# Reading a nanobody's grip on a YkuS family protein, one side chain at a time

What does a side chain have to do to earn its place against a particular surface? Our target is a YkuS family protein from Sporomusaceae, and our binder is a nanobody, a single antibody domain.

The target's sequence: MQGLIAIEKNLSRLADLLETEGYDVVSLDNTNIESVDAIVVSGADNNLMNMQDILVHVPIINASGKSTEEILEELERL

The starting nanobody's sequence: QVQLQESGGGLVQAGGSLRLSCAASGSSIGNYTAGWYRQAPGKQREFVAISYRDFTYPAGSVKGRFTISRDNAKNTVYLQMNSLEPEDTAVYYCNVGRNYQEYWGQGTQVTVSA

Computed backbone of the complex, before any changes:
């Protein structure tokens, strides 16, 4: 699936890859997160991770400990 | 290193309002995420709201009643709590986080009487 992805600022290399794969990518801190198709976070910030408890319709993907291929597979399953 | 001090808790009647403050010292927290959490006796800690730059979002259980905000000039995060219910009784904690670092305040008690 192609879509609009909000991504944590410290994941710039992953953001570049996702754009190469055809996603539209925006910075998490500069977007209306209710309007994106998914959010990708580094796992470095527990407040960002805990947003899953309060965002019921936007999946949050934790990039920590995952290959780029694993992240792409998770995004494609959405 | 960041140190956080919550204030503004207390006893309030149902339907009332309180404003919690979380004053930070040691470093500016403008680029940190900020979160409010609460823990009632015998319950697990519950996420209440998040603030990150211009982005804020409350938990569904408090949406429309609680508002997180911040004043970067005062290095302070706030939680405005309106339409309080006895079920909101808890110790409220603030947390700021960035880059695998997080800091907690000591907590402030909020008690809502019927």
């Amino acid at each position: 699936m192609q879509g609009l992805i909000a991504i944590e600022k410290n994941l710039s290399r992953l953001a570049d890859l996702l754009e190469t794969e055809g996603y539209d990518v925006v910075s998490l801190d500069n977007t209306n997160i209710e309007s994106v198709d998914a959010i990708v976070v580094s796992g470095a910030d527990n407040n960002l991770m805990n947003m899953q408890d309060i965002l019921v319709h936007v999946p949050i993907i934790n990039a920590s400990g995952k290959s780029t291929e694993e992240i792409l597979e998770e995004l494609e399953r959405l | 290193q960041v140190q956080l001090q919550e204030s503004g808790g207390g006893l309030v009647q149902a339907g009332g309002s309180l404003r919690l403050s979380c004053a930070a010292s040691g470093s500016s927290i403008g680029n940190y995420t900020a979160g409010w959490y609460r823990q009632a006796p015998g319950k697990q800690r519950e996420f209440v709201a998040i603030s990150y730059r211009d982005f804020t979002y409350p938990a569904g259980s408090v949406k429309g009643r609680f508002t997180i905000s911040r004043d970067n000039a005062k290095n302070t995060v706030y939680l405005q709590m309106n339409s309080l219910e006895p079920e909101d009784t808890a110790v409220y904690y603030c947390n700021v986080g960035r880059n695998y670092q997080e800091y907690w305040g000591q907590g402030t008690q909020v008690t809502v009487s019927a």

Residues are numbered sequentially along each chain, not by an antibody scheme.

How does the starting design sit? Its CDR2 covers a target loop, around Asp29, and the neighboring helices: Ile50 lies on Asn47, Leu48 and Met51, Phe55 on Ile33 and Met51, and Arg53 forms a salt bridge with Asp29. In CDR1, Thr33 hydrogen-bonds to the target's Asp45 and Asn47. In CDR3, Tyr100 rests on Gly43 and Ala44, while Glu102 hydrogen-bonds to Asn46. Framework residues Tyr37 and Phe47 also join in.

Nothing here is measured: the structures are modelled, and each effect comes from comparing the interface scores a structure prediction model gives to two designs. The starting design is our first baseline.

## Tyr100Lys with Glu102Asp

What happens if both CDR3 contacts change at once? Tyr100 packs against the target's Gly43 and Ala44 and pairs backbone to backbone with Ala44; Glu102 hydrogen-bonds to Asn46. The candidate ranks worse, and the model no longer settles on a pose it trusts. Lysine gives up an aromatic ring and aspartate is a shorter acid, so either could be responsible. The baseline stays.

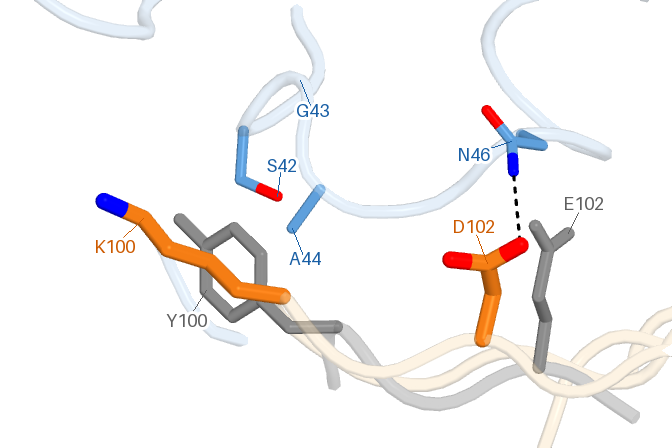
Tyr100Lys and Glu102Asp, shown with the target's Ser42, Gly43, Ala44 and Asn46; old side chains are gray, new ones orange and target residues blue. Dashes in these pictures mark polar contacts in a single prediction; only those that persist from model to model count as bonds in the text.

## Gly35Leu with Tyr52Phe

Can CDR1 take a larger residue at 35 while Tyr52 loses its hydroxyl? Gly35 only grazes the target's Asn47, and Tyr52 lies against Asp29. The predicted effect is negative, again without a dependable pose. Leucine's added bulk in a tight spot is a plausible cause, but the pair cannot tell us which mutation matters. The baseline is unchanged.

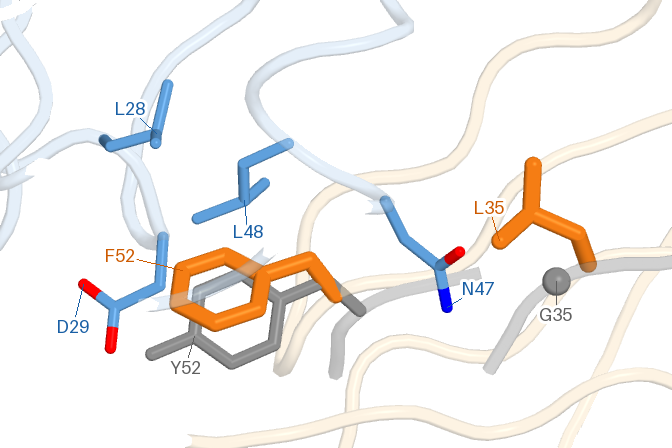
Gly35Leu and Tyr52Phe, shown with the target's Leu28, Asp29, Asn47 and Leu48.

## Arg53Ala with Tyr100Lys

Now Tyr100Lys returns with a different partner. Arg53 has a salt bridge to the target's Asp29 but also sits near the like-charged Lys9; Tyr100 has its place on Gly43 and Ala44. Is the pair an improvement? It is expected to reduce affinity, and its pose is uncertain. Losing the salt bridge or losing the ring could explain that, so neither mutation can be blamed yet. The baseline holds.

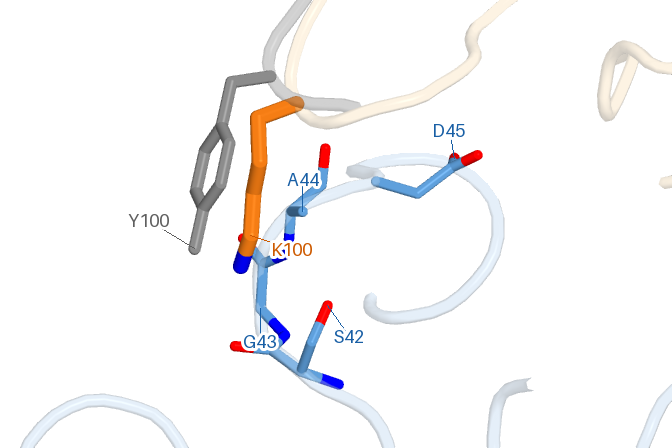
Tyr100Lys laid onto the earlier design's pose, with the target's Ser42, Gly43, Ala44 and Asp45.

## Ile50Leu

Ile50 packs on the target's Asn47, Leu48 and Met51. Does it matter if the same number of carbons is branched differently? Apparently so: this candidate ranks better and becomes the new baseline. Leu50 keeps Asn47 and Met51 but loses Leu48, which Tyr52 now touches along with Leu28. Phe55 moves from Ile33 and Met51 to Asn30, and Tyr57 loses its hydrogen bond to Glu34. Leucine's different shape probably lets the neighboring side chains resettle.

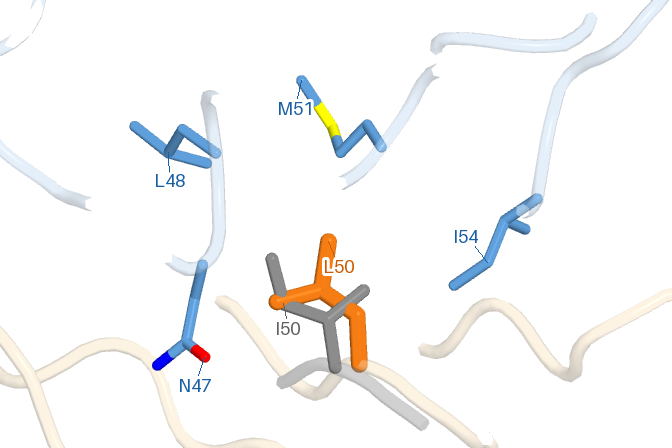
Ile50Leu, shown with the target's Asn47, Leu48, Met51 and Ile54.

## Tyr100Lys

With no partner to confuse matters, what does Tyr100Lys do? In the new baseline, Tyr100 packs on the target's Ala44 and shares a backbone hydrogen bond with it. The mutation is expected to hurt, and the model finds no pose it can stand behind. A flexible, charged lysine likely makes a poorer partner for small, nonpolar Ala44 than a tyrosine ring does. The baseline remains the Leu50 design.

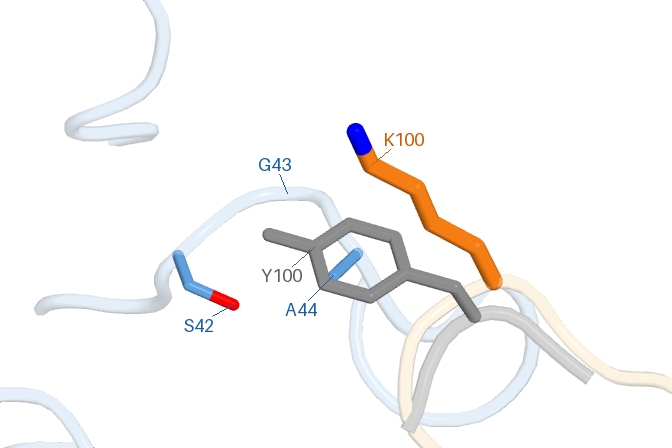
Tyr100Lys, shown with the target's Ser42, Gly43 and Ala44.

## Arg53Ala

And Arg53Ala by itself? The arginine still packs on the target's Asp29 and holds its salt bridge, which alanine cannot do. Yet the mutation is expected to enhance affinity, and it is carried forward. Ala53 stays against Asp29, Leu50 gains Ile54, and Gly60 gains a backbone hydrogen bond with Asp53, though Glu102 loses some packing on Asn46. Perhaps the smaller side chain allows a closer fit that outweighs the lost charge pair.

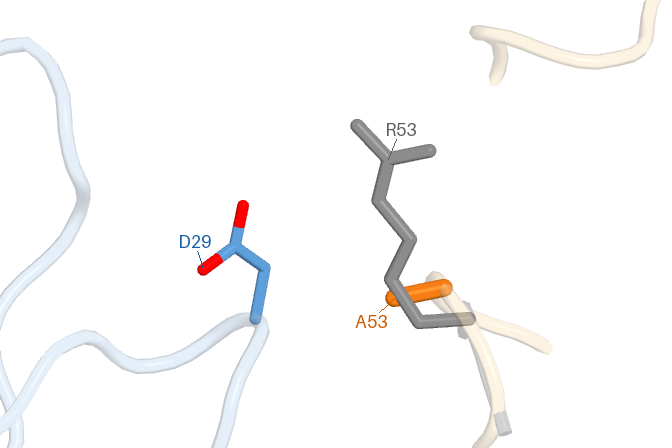
Arg53Ala, shown with the target's Asp29.

## Glu102Asp

Would a shorter acid serve as well at 102, where glutamate hydrogen-bonds to the target's Asn46? On its own, this mutation ranks worse. Curiously, Asp102 keeps that hydrogen bond. The losses are elsewhere: Leu50 and Tyr57 leave Ile54, and Gly60 loses its bond with Asp53, while Tyr57 gains packing on Glu34. The shorter side chain may shift how the nanobody sits, but the contact at Asn46 does not itself explain the result. The baseline stays.

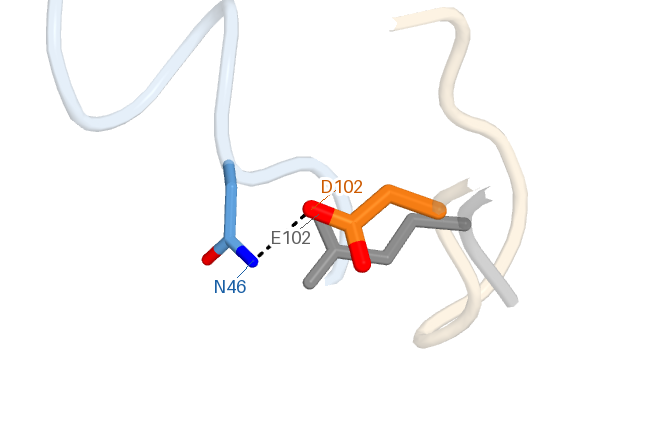
Glu102Asp, shown with the target's Asn46.

## Gly35Asn

Gly35 comes close to the target's Asn47 with hardly any contact. Could an asparagine there make something of the gap? The predicted effect is strongly negative, and no reliable pose emerges. The added side chain is probably too large for the space, whatever its polarity might offer. We keep the baseline.

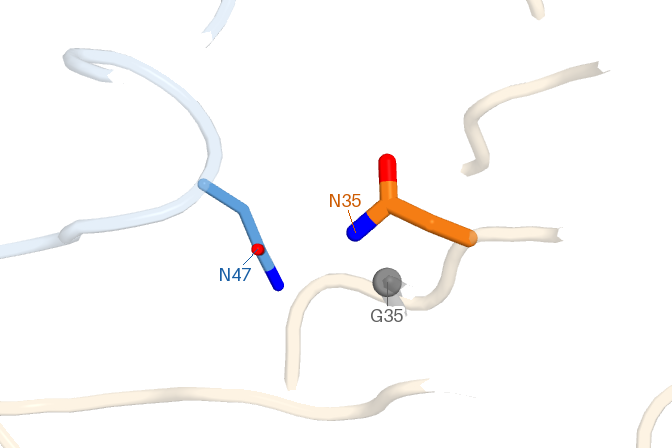
Gly35Asn, shown with the target's Asn47.

## Tyr52His

Tyr52 now packs on the target's Leu28, Asp29 and Leu48. Would histidine, a smaller and more polar ring, do better beside that aspartate? The candidate ranks worse, even though His52 gains a hydrogen bond to Asp29 and still touches both leucines. Phe47 loses Asp53, and Tyr57 loses its bonds to the backbone of Thr31 and Ile33. A more polar ring is likely a weaker match for the leucines. The baseline is retained.

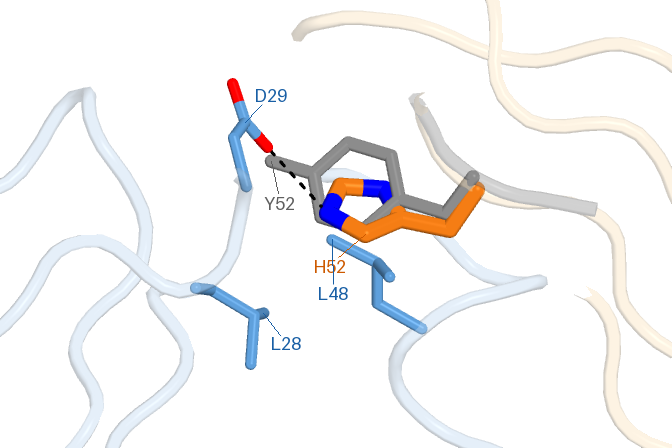
Tyr52His, shown with the target's Leu28, Asp29 and Leu48.

## Arg98Tyr with Glu102Asp

Does Glu102Asp fare differently beside a new neighbor? Arg98 lies at the edge of the target's Ala44 and Asp45, and Glu102 hydrogen-bonds to Asn46. This time the prediction is essentially level with the baseline, which therefore stays. Tyr98 only brushes Asp45, and Asp102 has little hold on Asn46. Arg98Tyr may offset the cost seen for Glu102Asp alone, but these sparse contacts do not show how.

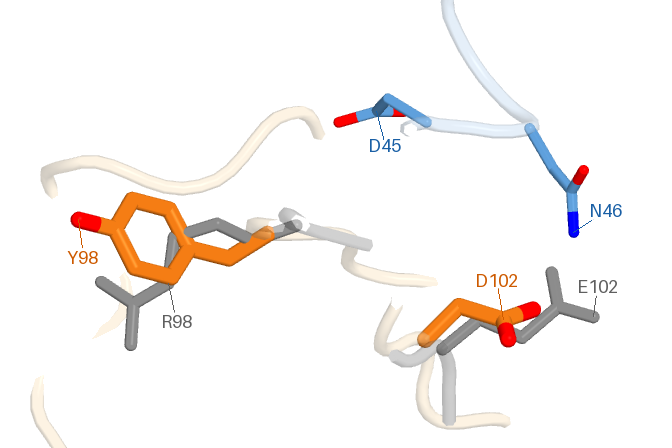
Arg98Tyr and Glu102Asp, shown with the target's Asp45 and Asn46.

## Phe55Thr with Tyr100His

What if two aromatic positions change together? Phe55 packs along the target's Asn30, Thr31 and Asn32, and Tyr100 sits on Ala44. The candidate ranks far worse. His100 keeps both the packing and the backbone bond at Ala44, whereas Thr55 makes only slight contact with Asp29 and Thr31. The lost ring at 55 is therefore the likelier cause, though the pair does not prove it. The baseline is untouched.

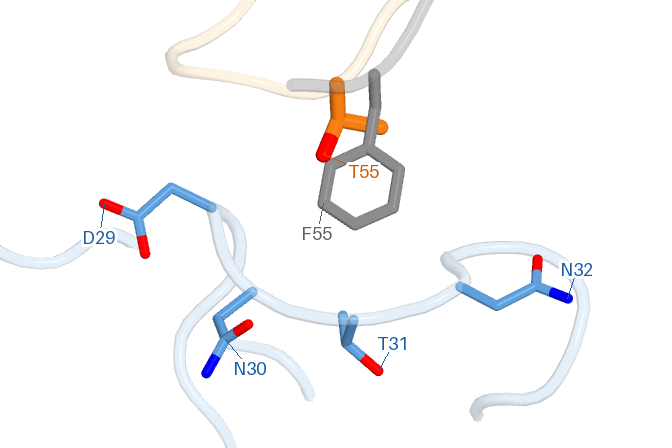
Phe55Thr, shown with the target's Asp29, Asn30, Thr31 and Asn32.

## Ala53His with Val96Tyr

Might Ala53, lying on the target's Asp29, welcome a ring, while Val96, near Asn47, becomes tyrosine? Affinity is expected to fall sharply. His53 still packs on Asp29 and Tyr96 gains almost nothing, while Phe55 swaps Asn30 for Ile33 and Met51, and Leu50 loses Ile54. Added bulk at either position could be forcing that shift; we cannot say which. The baseline stands.

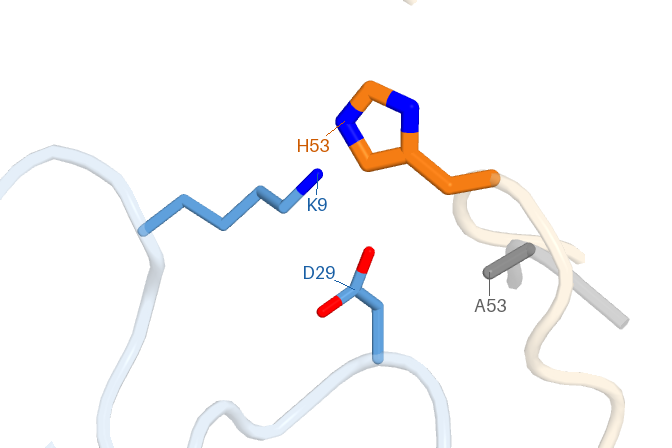
Ala53His, shown with the target's Lys9 and Asp29.

## Thr33Tyr

Thr33 hydrogen-bonds to the target's Asp45 and Asn47 and packs on both, as well as on Leu48. Tyrosine also has a hydroxyl, so can it stand in? It ranks far worse, with no trustworthy pose. The likely trouble is size: a large ring where a small side chain already fits closely. The baseline does not change.

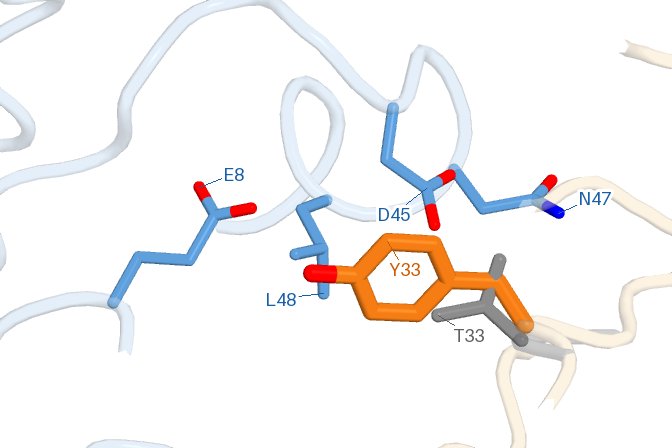
Thr33Tyr laid onto the earlier design's pose, with the target's Glu8, Asp45, Asn47 and Leu48.

## Ala34Phe

Next door, Ala34 has only a marginal contact with the target's Asn47. Is there room for phenylalanine? The mutation is expected to hurt badly, and the modelled pose is not dependable. Once more, a large side chain probably does not fit where a small one sits. The baseline continues.

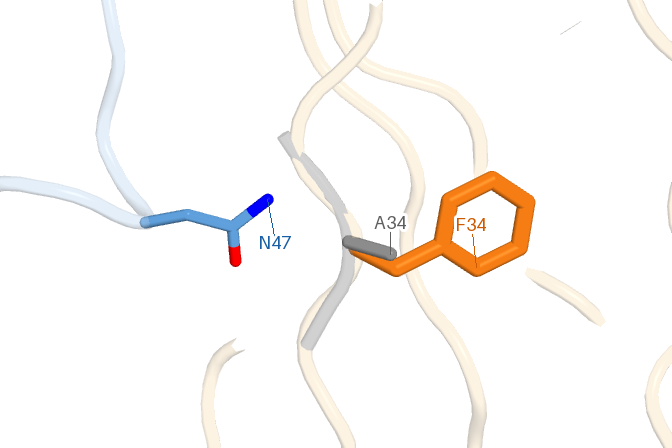
Ala34Phe laid onto the earlier design's pose, with the target's Asn47.

## Tyr57Phe

How much can one hydroxyl matter? Tyr57 packs on the target's Ile33 and Ile54, and its side chain hydrogen-bonds to the backbone of Thr31 and Ile33. Phenylalanine carries the ring without the hydroxyl, and the predicted effect is strongly negative. Phe57 still packs on both isoleucines, but the hydrogen bonds are gone, which is the simplest explanation. Phe47, Leu50 and Phe55 each lose a contact too. The baseline keeps its tyrosine.

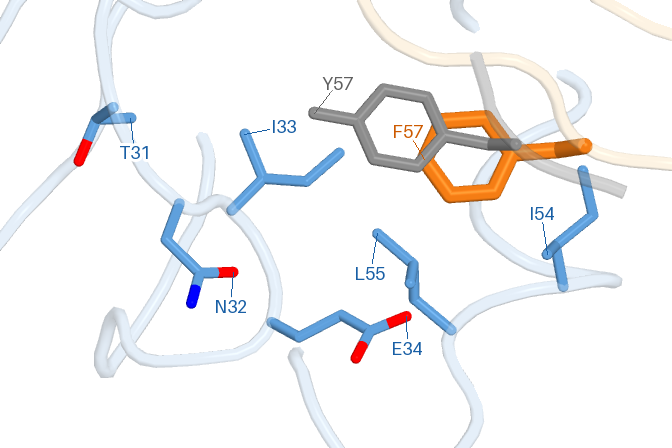
Tyr57Phe, shown with the target's Thr31, Asn32, Ile33, Glu34, Ile54 and Leu55.

## Thr33Gly with Phe55His

If tyrosine is too much at 33, is glycine better, paired with histidine at 55? Thr33 brings its hydrogen bonds to the target's Asp45 and Asn47; Phe55 covers Asn30, Thr31 and Asn32. The pair ranks far worse, and its pose is unreliable. Glycine has no side chain to bond with, and histidine is more polar than phenylalanine, so both may contribute. The baseline survives.

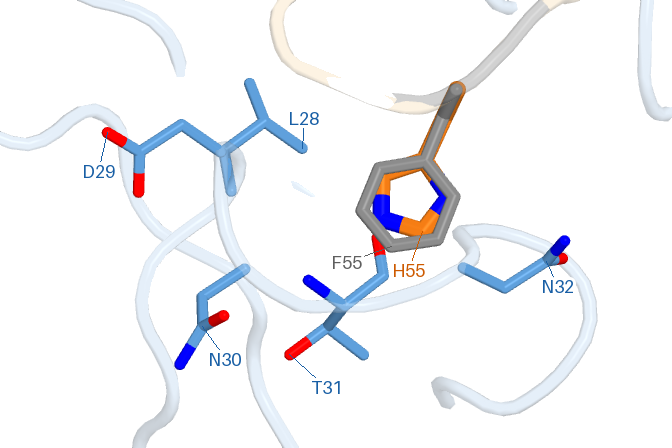
Phe55His laid onto the earlier design's pose, with the target's Leu28, Asp29, Asn30, Thr31 and Asn32.

## Tyr52Ile with Thr56Asn

Does position 52 need a ring at all? Tyr52 packs on the target's Leu28, Asp29 and Leu48, while Thr56 has no lasting contact with the target. The predicted gain is large, and both mutations enter the baseline. Ile52 keeps Asp29 and Leu48 but gives up Leu28; Asn56 still touches nothing steadily. A compact, nonpolar side chain may suit Leu48 well, but the contacts do not account for so large a gain, and the two mutations are never separated.

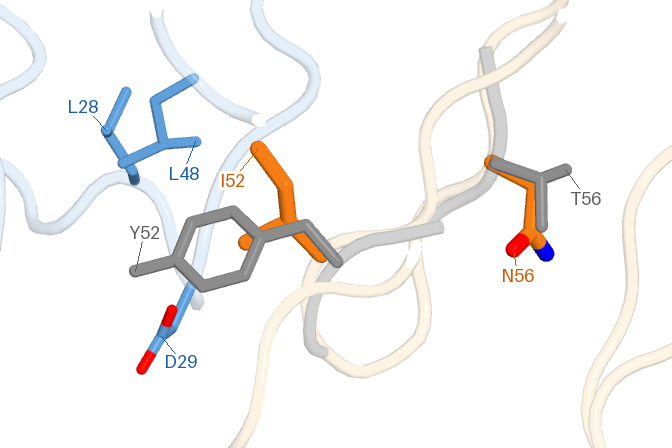
Tyr52Ile and Thr56Asn, shown with the target's Leu28, Asp29 and Leu48.

## The design that results

This last baseline is the best design overall, predicted to be far better than the start. It carries Ile50Leu, Tyr52Ile, Arg53Ala and Thr56Asn.

The final nanobody's sequence: QVQLQESGGGLVQAGGSLRLSCAASGSSIGNYTAGWYRQAPGKQREFVALSIADFNYPAGSVKGRFTISRDNAKNTVYLQMNSLEPEDTAVYYCNVGRNYQEYWGQGTQVTVSA

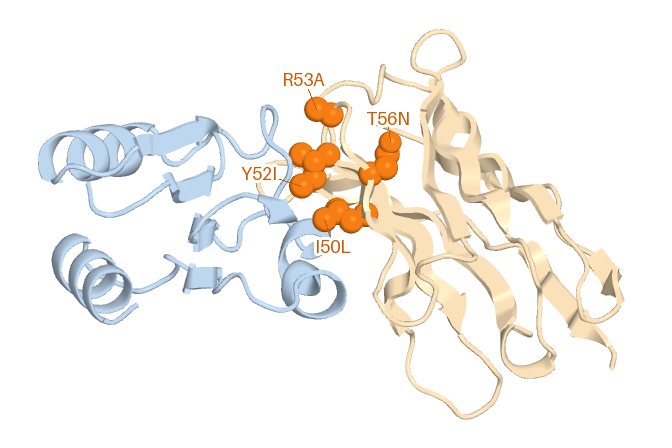
The whole final complex, with the target in pale blue, the binder in pale orange and the side chains that differ from the start as orange spheres.

## What this target wants from a binder

Where does the modelled interface do its work? Mostly in CDR2, which lies over the target's 28–34 stretch and the helix carrying Asn47 to Ile54. Here the predictions favor leucine over isoleucine at 50 and alanine over arginine at 53, even at the cost of a salt bridge. At 52 they favor isoleucine, provided we remember that it arrived with Thr56Asn. Tyrosine at 57 needs both its ring and its hydroxyl. Phenylalanine at 55 looks valuable, but its replacements were only tried alongside other changes.

In CDR1, small is the rule. Threonine at 33 fits and hydrogen-bonds, and tyrosine there is predicted to be costly; glycine also fares badly, though only in a pair. Alanine at 34 and glycine at 35 seem to leave no room for larger side chains.

In CDR3, tyrosine at 100 is favored over lysine beside Ala44. Glutamate at 102 is favored over aspartate when that change stands alone, less clearly when Arg98Tyr comes with it. Tyr37, Phe47 and Asn95 also contact the target in the final model, but no replacement tests them.

What should be avoided, then? The predictions speak against bulk in the tight CDR1 positions, against lysine at 100, and against assuming that one more polar contact must help: His52 gains a hydrogen bond and still ranks worse.